# Mutating an antibody Fv against the OCT domain of Obg

The starting design is an antibody Fv that sits against the OCT domain of the GTPase Obg from Anoxybacillus flavithermus, mainly through its heavy chain. All structures and binding effects here are computed estimates, and only experiments could confirm them.

Target sequence: KLEKEEAPFHITRDDDGTFILSGEKIEKLFKMTDFSREESVRRFARQLRSLGVDDALRARGAKDGDIVKLLNYEFEFVD

Starting Fv: VH: EVQLVESGGGLVKPGGSLKLSCAASGFTISSSYMSWVRQTPEKRLELVAHIFPDLSIRYYPDTVKGRFTISRDNAKNTLYLQMSSLKSEDTAMYYCTRLIKDLLAFEYWGQGTTLTVSS VL: DIVMTQSHKFMSTSVGDRVSITCKASQDIDIYLAWYQQRPGQSPKLLIYSASNRHTGVPDRFTGSGSGTDFTFTISSVQAEDLAVYYCQQAYSSDVTFGGGTKLEIK

Computed backbone of the complex, before any changes:
């Protein structure tokens, strides 16, 4: 019996080599997050780690300061 | 005293590029919530981009996404807006702004620098 | 996008009068609304944030009220220097949007 799992996010690269983060679940979380508030940004960082985004980016060669794009947002990867 | 001084505006052809600068004094931009806001010839105010301190998170409306990049040089206490693939619709007065901490209200505005995109 | 509507593009008043400018949001934005004044030839200036809080140095005659979708900006006794365009702006989401502006003319 095969199990179906939906990945909470996907990582691709644009033409410039910049990391692009996507996926229905993570896009919804970002759209509902108020990045103008310090507490929301801290929660966002914890959510990235909990979903394995940091590890996946690192596995793909992301270095400190590399740019990650998600919808209308960009942020710097912190190793 | 908080001051924001924009520079770098000018006349550019469609498809061209230009980089705006905003020299900040009286506060440290690296720990501040900063934005570019533009005012069109029709006097409409539009967000261009945000840059926030944590993770240097940047936000771009669909109108400029993929064409504009907001950035800062913390050593020079200077905010930048790199613009490319310019369109006539980008013609506007560009203001450098600082937001109130933890709010999306623009408490300080520079005097603005004008970009005209015309053949 | 959250659409901010200022139904009156122009308003005319006299020195000493009370005037109110309205702004409506296309969805509930709680109290996250700001008001700006732009005098001729000048940059916008923040007057009110969080619907009702006056920014530093803003005279007491300027007040704001409302929550949800309906917001009001009031000048209790108009002065000659209040000739300006007044803009509302939702501060609810990172995709901040502005109203179209209301130009206050002083007779």
């Amino acid at each position: 019996k095969l199990e179906k799992e939906e990945a909470p996010f996907h990582i691709t690269r644009d033409d410039d080599g910049t990391f692009i983060l996507s996926g229905e679940k993570i896009e919804k979380l970002f759209k509902m997050t108020d990045f103008s508030r310090e507490e929301s940004v801290r929660r966002f960082a914890r959510q990235l780690r909990s979903l394995g985004v940091d590890d996946a980016l690192r596995a793909r060669g992301a270095k400190d300061g590399d740019i990650v794009k998600l919808l209308n947002y960009e942020f710097e990867f912190v190793d | 005293e908080v001051q924001l001084v924009e520079s770098g505006g000018g006349l550019v052809k469609p498809g061209g590029s230009l980089k705006l600068s905003c020299a900040a004094s009286g506060f440290t931009i690296s720990s501040s919530y900063m934005s570019w806001v533009r005012q069109t010839p029709e006097k409409r105010l539009e967000l261009v981009a945000h840059i926030f301190p944590d993770l240097s998170i940047r936000y771009y409306p669909d109108t400029v996404k993929g064409r504009f990049t907001i950035s800062r040089d913390n050593a020079k206490n200077t905010l930048y807006l790199q613009m490319s693939s310019l369109k006539s619709e980008d013609t506007a007065m560009y203001y450098c702004t600082r937001l109130i901490k933890d709010l999306l209200a623009f408490e300080y505005w520079g005097q603005g620098t004008t970009l005209t995109v015309s053949s | 996008d959250i659409v901010m509507t200022q139904s009156h593009k122009f308003m005319s008043t006299s020195v000493g009068d009370r005037v109110s400018i309205t702004c409506k949001a296309s969805q509930d934005i709680d109290i996250y609304l700001a008001w700006y004044q732009q005098r001729p030839g000048q940059s916008p200036k923040l007057l009110i944030y969080s619907a009702s809080n006056r920014h530093t140095g803003v005279p007491d005659r300027f007040t704001g009220s409302g929550s949800g979708t309906d917001f009001t900006f009031t000048i209790s006794s108009v002065q000659a220097e209040d000739l300006a365009v007044y803009y509302c702006q939702q501060a609810y989401s990172s995709d901040v949007t502005f109203g179209g502006g209301t130009k206050l003319e002083i007779k």

Heavy- and light-chain residues carry the prefixes H: and L:, and target residues have none. Numbering runs sequentially along each chain.

CDR-H2 and the adjoining framework lie along a target strand, with main-chain hydrogen bonds from H:L55 to E76, H:R58 to E74 and H:Y60 to N72. H:R58 also forms salt bridges with E74 and E76. On the neighbouring helix, H:D54 meets V41 near E38, H:L55 touches F44, and H:D102 bonds to the E38 backbone. H:Y33, H:F52 and H:L104 cover the loop containing F35 and S36, while L:S94 hydrogen-bonds to Y73.

Each mutant is compared with the parent sequence, meaning the best design up to that point.

## H:D102N

In complex with the target, H:D102N is predicted to be a strongly affinity-reducing change. The parent's aspartate, in CDR-H3, hydrogen-bonds to the backbone of E38. Asparagine keeps the shape but loses the charge, which may matter at the start of a helix, where exposed backbone amides suit a carboxylate. The mutant has no reliable pose in which to check this.

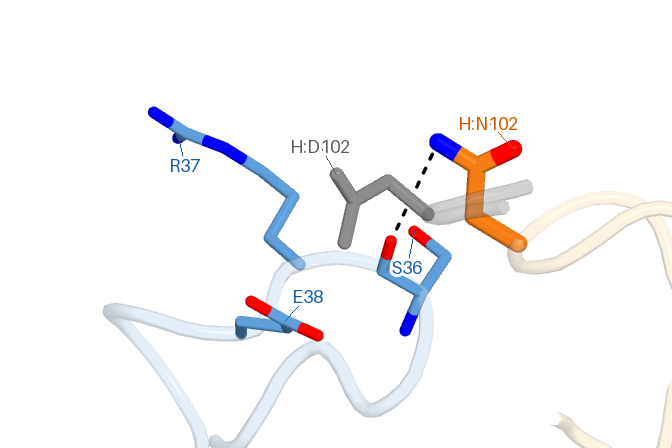
H:D102N beside S36, R37 and E38, with the old side chain gray, the new one orange and target residues blue. The close-ups each come from a single predicted structure, whose polar contacts are dashed; the discussion ignores those that don't recur across predictions.

## H:Y59T

H:Y59T is predicted to impair binding. The CDR-H2 tyrosine lies against N72 and Y73, where the loop enters the strand. A short, branched threonine presumably cannot cover the same surface, although its contacts are unknown because the complex is not modelled with confidence.

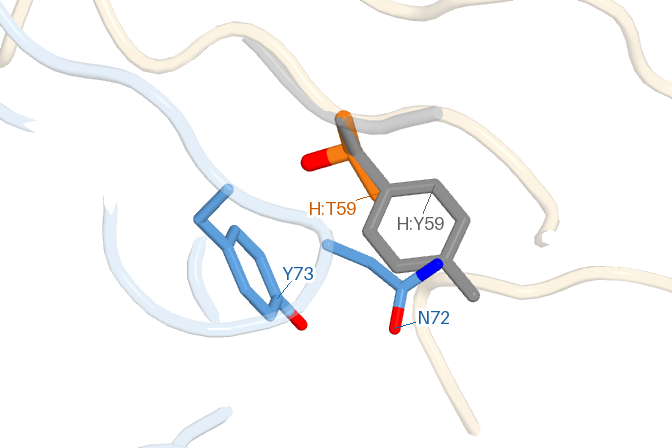
H:Y59T near N72 and Y73, overlaid on the parent's pose.

## H:K101I

H:K101I is expected to lower affinity for the target. This CDR-H3 lysine only grazes E38, and the isoleucine mutant cannot be placed reliably. So slight a contact explains little, but opposite charges can attract without packing together, and isoleucine would forfeit that attraction.

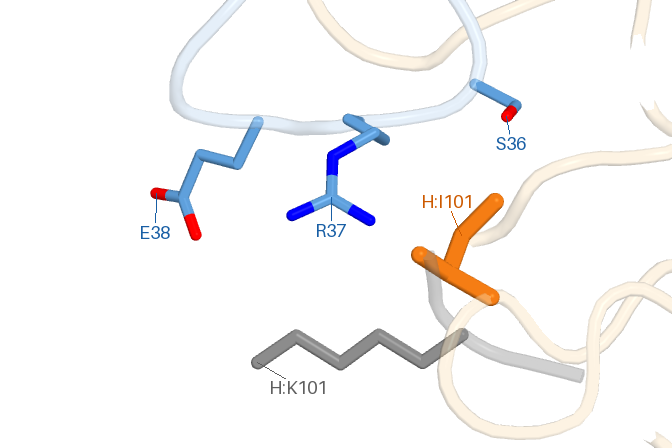
H:K101I near S36, R37 and E38, shown on the parent's pose.

## H:R58K/H:Y59K/H:L104N

Next to the parent sequence, H:R58K/H:Y59K/H:L104N is predicted to bind far worse. No convincing complex emerges. Lysine retains the charge of H:R58 but lacks the broad guanidinium group that engages E74 and E76. The other mutations remove the ring lying on N72 and Y73 and the leucine resting on S36. Any of these could contribute.

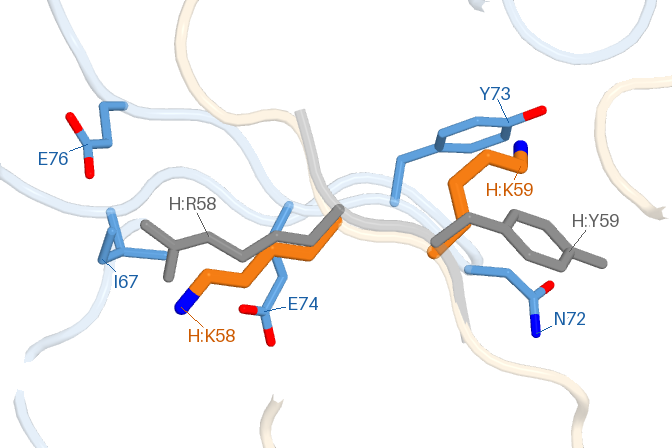
H:R58K and H:Y59K on the parent's pose, with I67, N72, Y73, E74 and E76.

## H:K101L

The H:K101L mutant is expected to bind more weakly than the parent sequence. Again the light touch on E38 gives way to an uncertain pose. Since leucine and isoleucine both fall short, the lost positive charge is a likelier cause than a particular branching pattern.

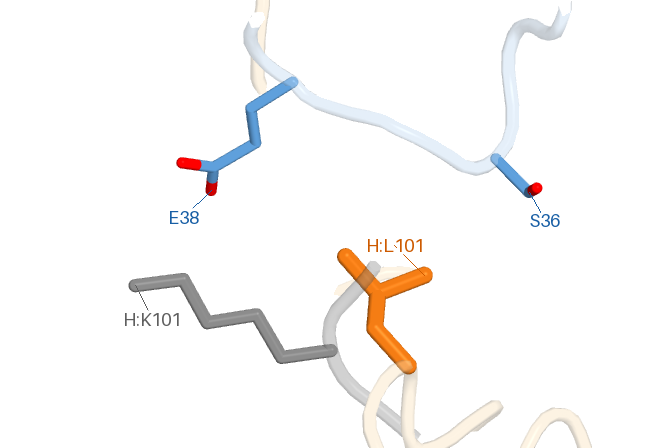
H:K101L with S36 and E38.

## H:D54Y

Carrying H:D54Y, the modelled complex appears more stable than the parent's. The aspartate packs on V41 but puts a negative charge close to E38. Tyrosine keeps the V41 contact and extends along the helix to R42, while neighbouring H:L55 gains a contact with V78. Relief of repulsion and added packing plausibly both help. This mutant becomes the parent sequence.

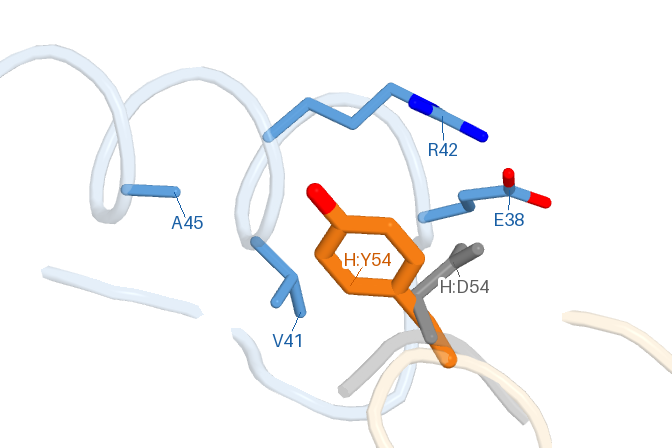
H:D54Y with E38, V41, R42 and A45.

## H:D102N on the H:D54Y background

In this background, H:D102N is predicted to be an affinity-reducing change. The aspartate now only brushes S36, R37 and E38, whereas asparagine packs on R37 and makes a main-chain hydrogen bond with S36. These added contacts do not explain the loss. With asparagine disfavoured in both backgrounds, the negative charge itself may be useful near R37 and the start of the helix.

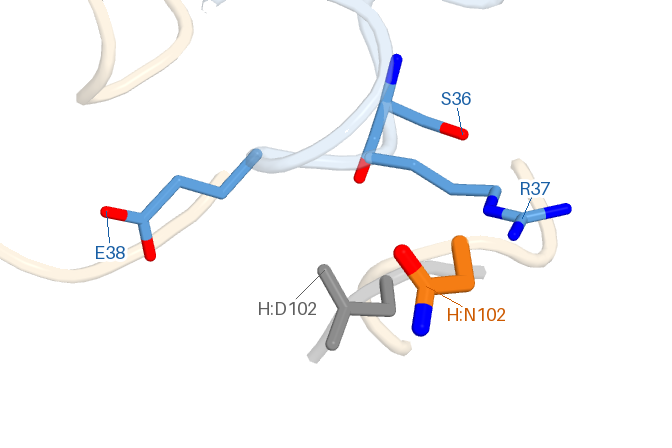
H:D102N alongside S36, R37 and E38.

## H:F52V/H:R58T/H:Y59W

H:F52V/H:R58T/H:Y59W severely impairs predicted binding. Valine removes the ring that packs on F35, threonine cannot replace the salt bridge to E76, and tryptophan brings a larger ring to N72 and Y73. The resulting pose is too uncertain to interpret, and the three effects cannot be separated.

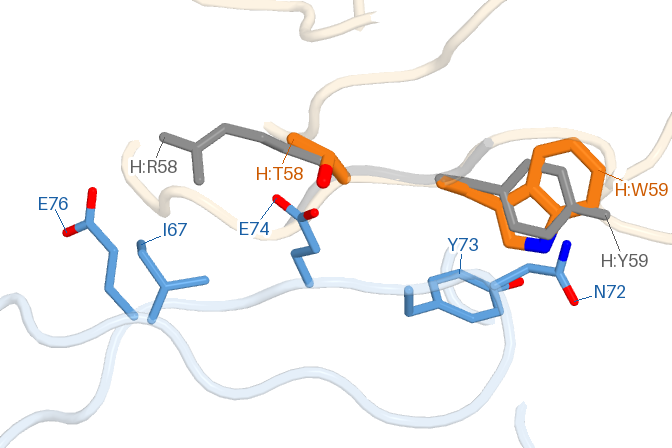
H:R58T and H:Y59W superposed on the parent's pose, with I67, N72, Y73, E74 and E76.

## H:L55E/H:L103I/L:S94R

H:L55E/H:L103I/L:S94R is expected to lower affinity sharply. In the parent, H:L55 packs on V78 and pairs its backbone with E76, so glutamate would bring a charge to a hydrophobic contact beside another acid. Arginine replaces the small serine bonded to Y73, while H:L103 scarcely reaches S36. With no dependable model of the complex, each mutation's share remains open.

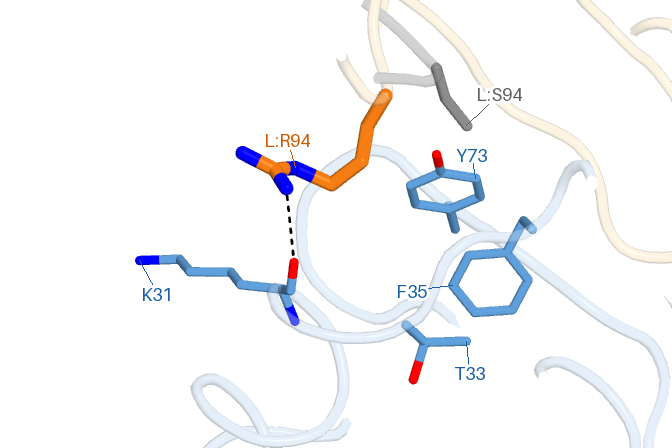
L:S94R with K31, T33, F35 and Y73.

## H:I57N

Next to the parent sequence, H:I57N is predicted to bind worse. Isoleucine nestles among F35, V41 and Y73, where loop, helix and strand meet. Asparagine retains only the Y73 contact, and a new contact between H:L55 and F75 evidently does not compensate. A polar amide seems poorly suited to this hydrophobic patch.

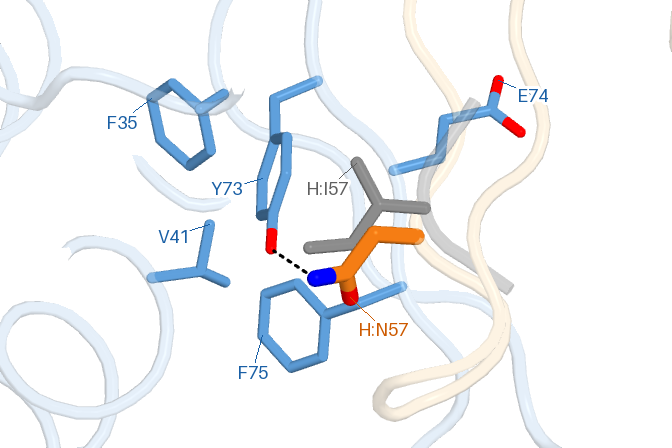
H:I57N among F35, V41, Y73, E74 and F75.

## H:F52Y/L:Y32D/L:D95T

The H:F52Y/L:Y32D/L:D95T mutant is predicted to show weaker binding than the parent sequence. Tyrosine packs on F35 just as phenylalanine does, and neither light-chain position touches the target consistently, before or after mutation. The contacts therefore leave the result unexplained.

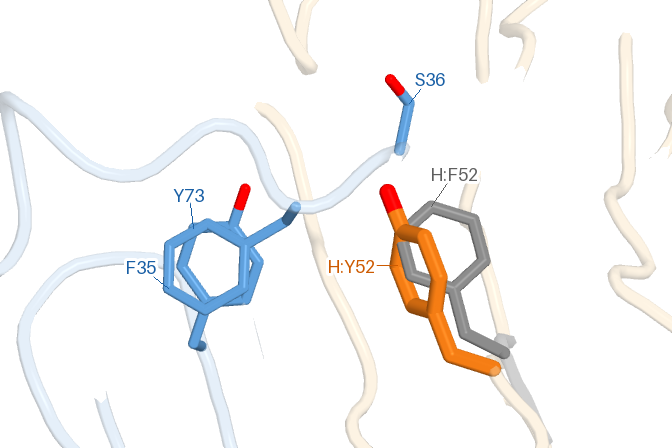
H:F52Y with F35, S36 and Y73.

## H:L55M/H:S56N/H:L103F

Carrying H:L55M/H:S56N/H:L103F, the modelled complex appears far more stable than the parent's. Methionine keeps the main-chain bond to E76 and packs on F75, where leucine packs on V78. Asparagine rests on E76 as serine does, and phenylalanine, like leucine, only skims S36. Meanwhile H:I57 loses its contacts with V41 and Y73.

A flexible methionine settling against an aromatic ring is a plausible source of the gain, but no mutant isolates it. All three mutations join H:D54Y in the parent sequence.

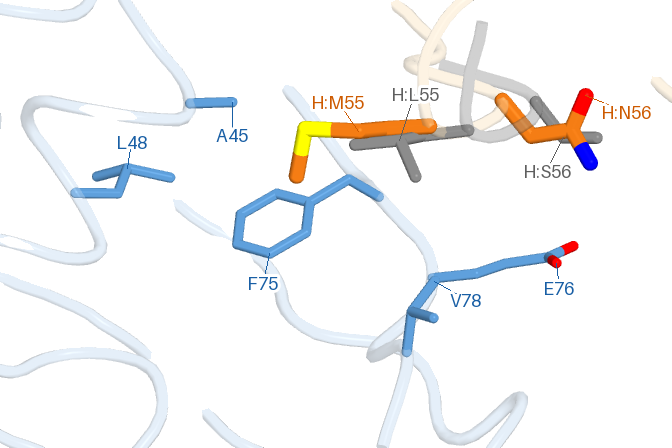
H:L55M and H:S56N with A45, L48, F75, E76 and V78.

## H:F52Y/H:N56D/H:F103W

For the complex, H:F52Y/H:N56D/H:F103W is predicted to be a strongly affinity-reducing change. Tyrosine preserves the packing on F35, and tryptophan remains marginal at S36. The clearest difference is at H:56, where aspartate puts a negative charge beside E76. Repulsion is a reasonable suspect, though the two enlarged aromatics may also contribute.

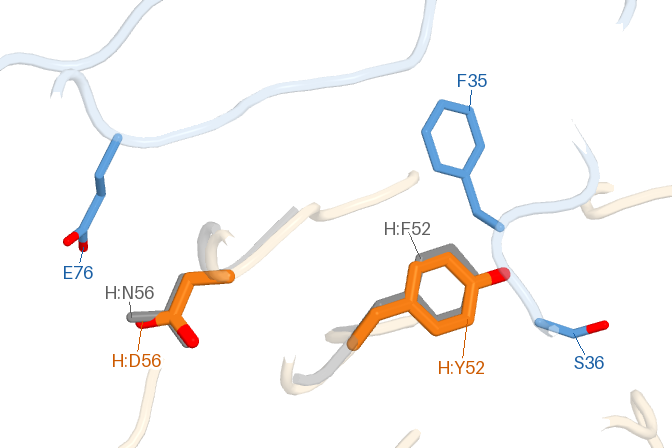
H:N56D and H:F52Y with F35, S36 and E76.

## H:I57L/H:F103Y/L:S94R

H:I57L/H:F103Y/L:S94R greatly weakens computed binding. Leucine reaches Y73 and F75 as well as F35, arginine still packs on and hydrogen-bonds to Y73, and tyrosine stays at the fringe of S36. Elsewhere, H:R58 gains packing on E74, and H:D102 bonds to the E38 backbone. Nothing in these contacts accounts for the loss, a reminder that a busier interface need not be a better one.

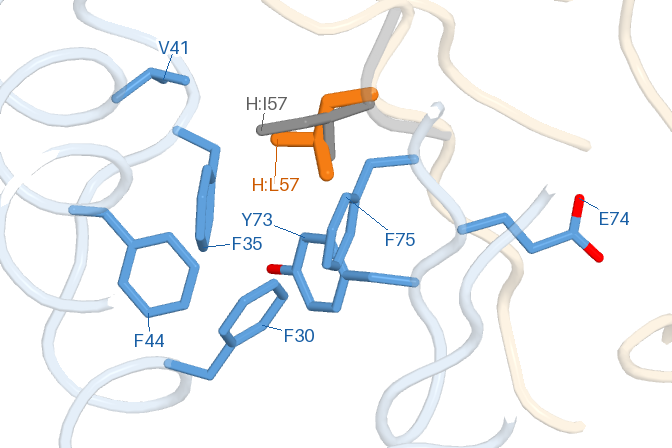
H:I57L with F30, F35, V41, F44, Y73, E74 and F75.

## H:Y33F/H:R58E/H:D102L

H:Y33F/H:R58E/H:D102L is expected to lower affinity substantially. Glutamate turns the salt bridge with E76 into a likely repulsion, leucine removes the acid lying against R37, and phenylalanine drops the hydroxyl from the ring on S36. The charge reversal looks the most disruptive, but that is an inference, since the mutations come together and yield no trustworthy pose.

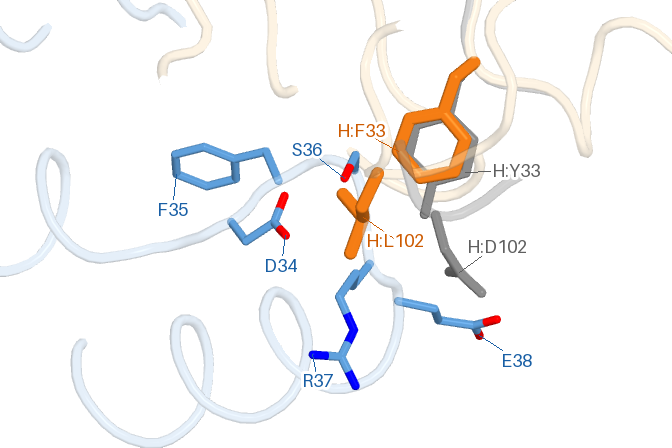
H:D102L and H:Y33F laid onto the parent's pose, with D34, F35, S36, R37 and E38.

## The final design

The best design carries H:D54Y/H:L55M/H:S56N/H:L103F and an unchanged light chain. It is predicted to bind far better than the starting Fv, with moderate confidence in the modelled interface.

Final Fv: VH: EVQLVESGGGLVKPGGSLKLSCAASGFTISSSYMSWVRQTPEKRLELVAHIFPYMNIRYYPDTVKGRFTISRDNAKNTLYLQMSSLKSEDTAMYYCTRLIKDFLAFEYWGQGTTLTVSS VL: DIVMTQSHKFMSTSVGDRVSITCKASQDIDIYLAWYQQRPGQSPKLLIYSASNRHTGVPDRFTGSGSGTDFTFTISSVQAEDLAVYYCQQAYSSDVTFGGGTKLEIK

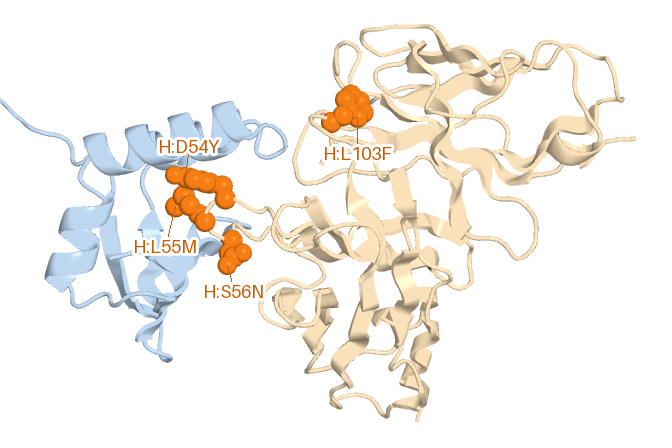
The whole final complex, with the target pale blue, the binder pale orange and the side chains that differ from the start as orange spheres.

## What this target wants

The predictions favor a binder that pairs its backbone with N72, E74 and E76, here through H:60, H:58 and H:55. Along this acidic strand, they favor arginine at H:58 and a neutral residue at H:56, although the evidence for both comes from combined mutants. Tyrosine at H:59 covers N72 and Y73, and framework residues H:D62 and H:K65 add hydrogen bonds to N72 and the L71 backbone.

Single mutations support tyrosine over aspartate at H:54, against V41 and R42, and isoleucine over asparagine at H:57, against F35. They also favor keeping H:K101 and H:D102 near E38 and R37, despite their modest contacts. The best combination places methionine at H:55 on F75 and retains H:F52 on F35, H:Y33 and H:L104 on S36, and L:S94 on Y73.

On these predictions, the things to avoid are acids at H:54, H:55, H:56 or H:58, a polar side chain at H:57, loss of the tyrosine at H:59, and neutralizing H:K101 or H:D102.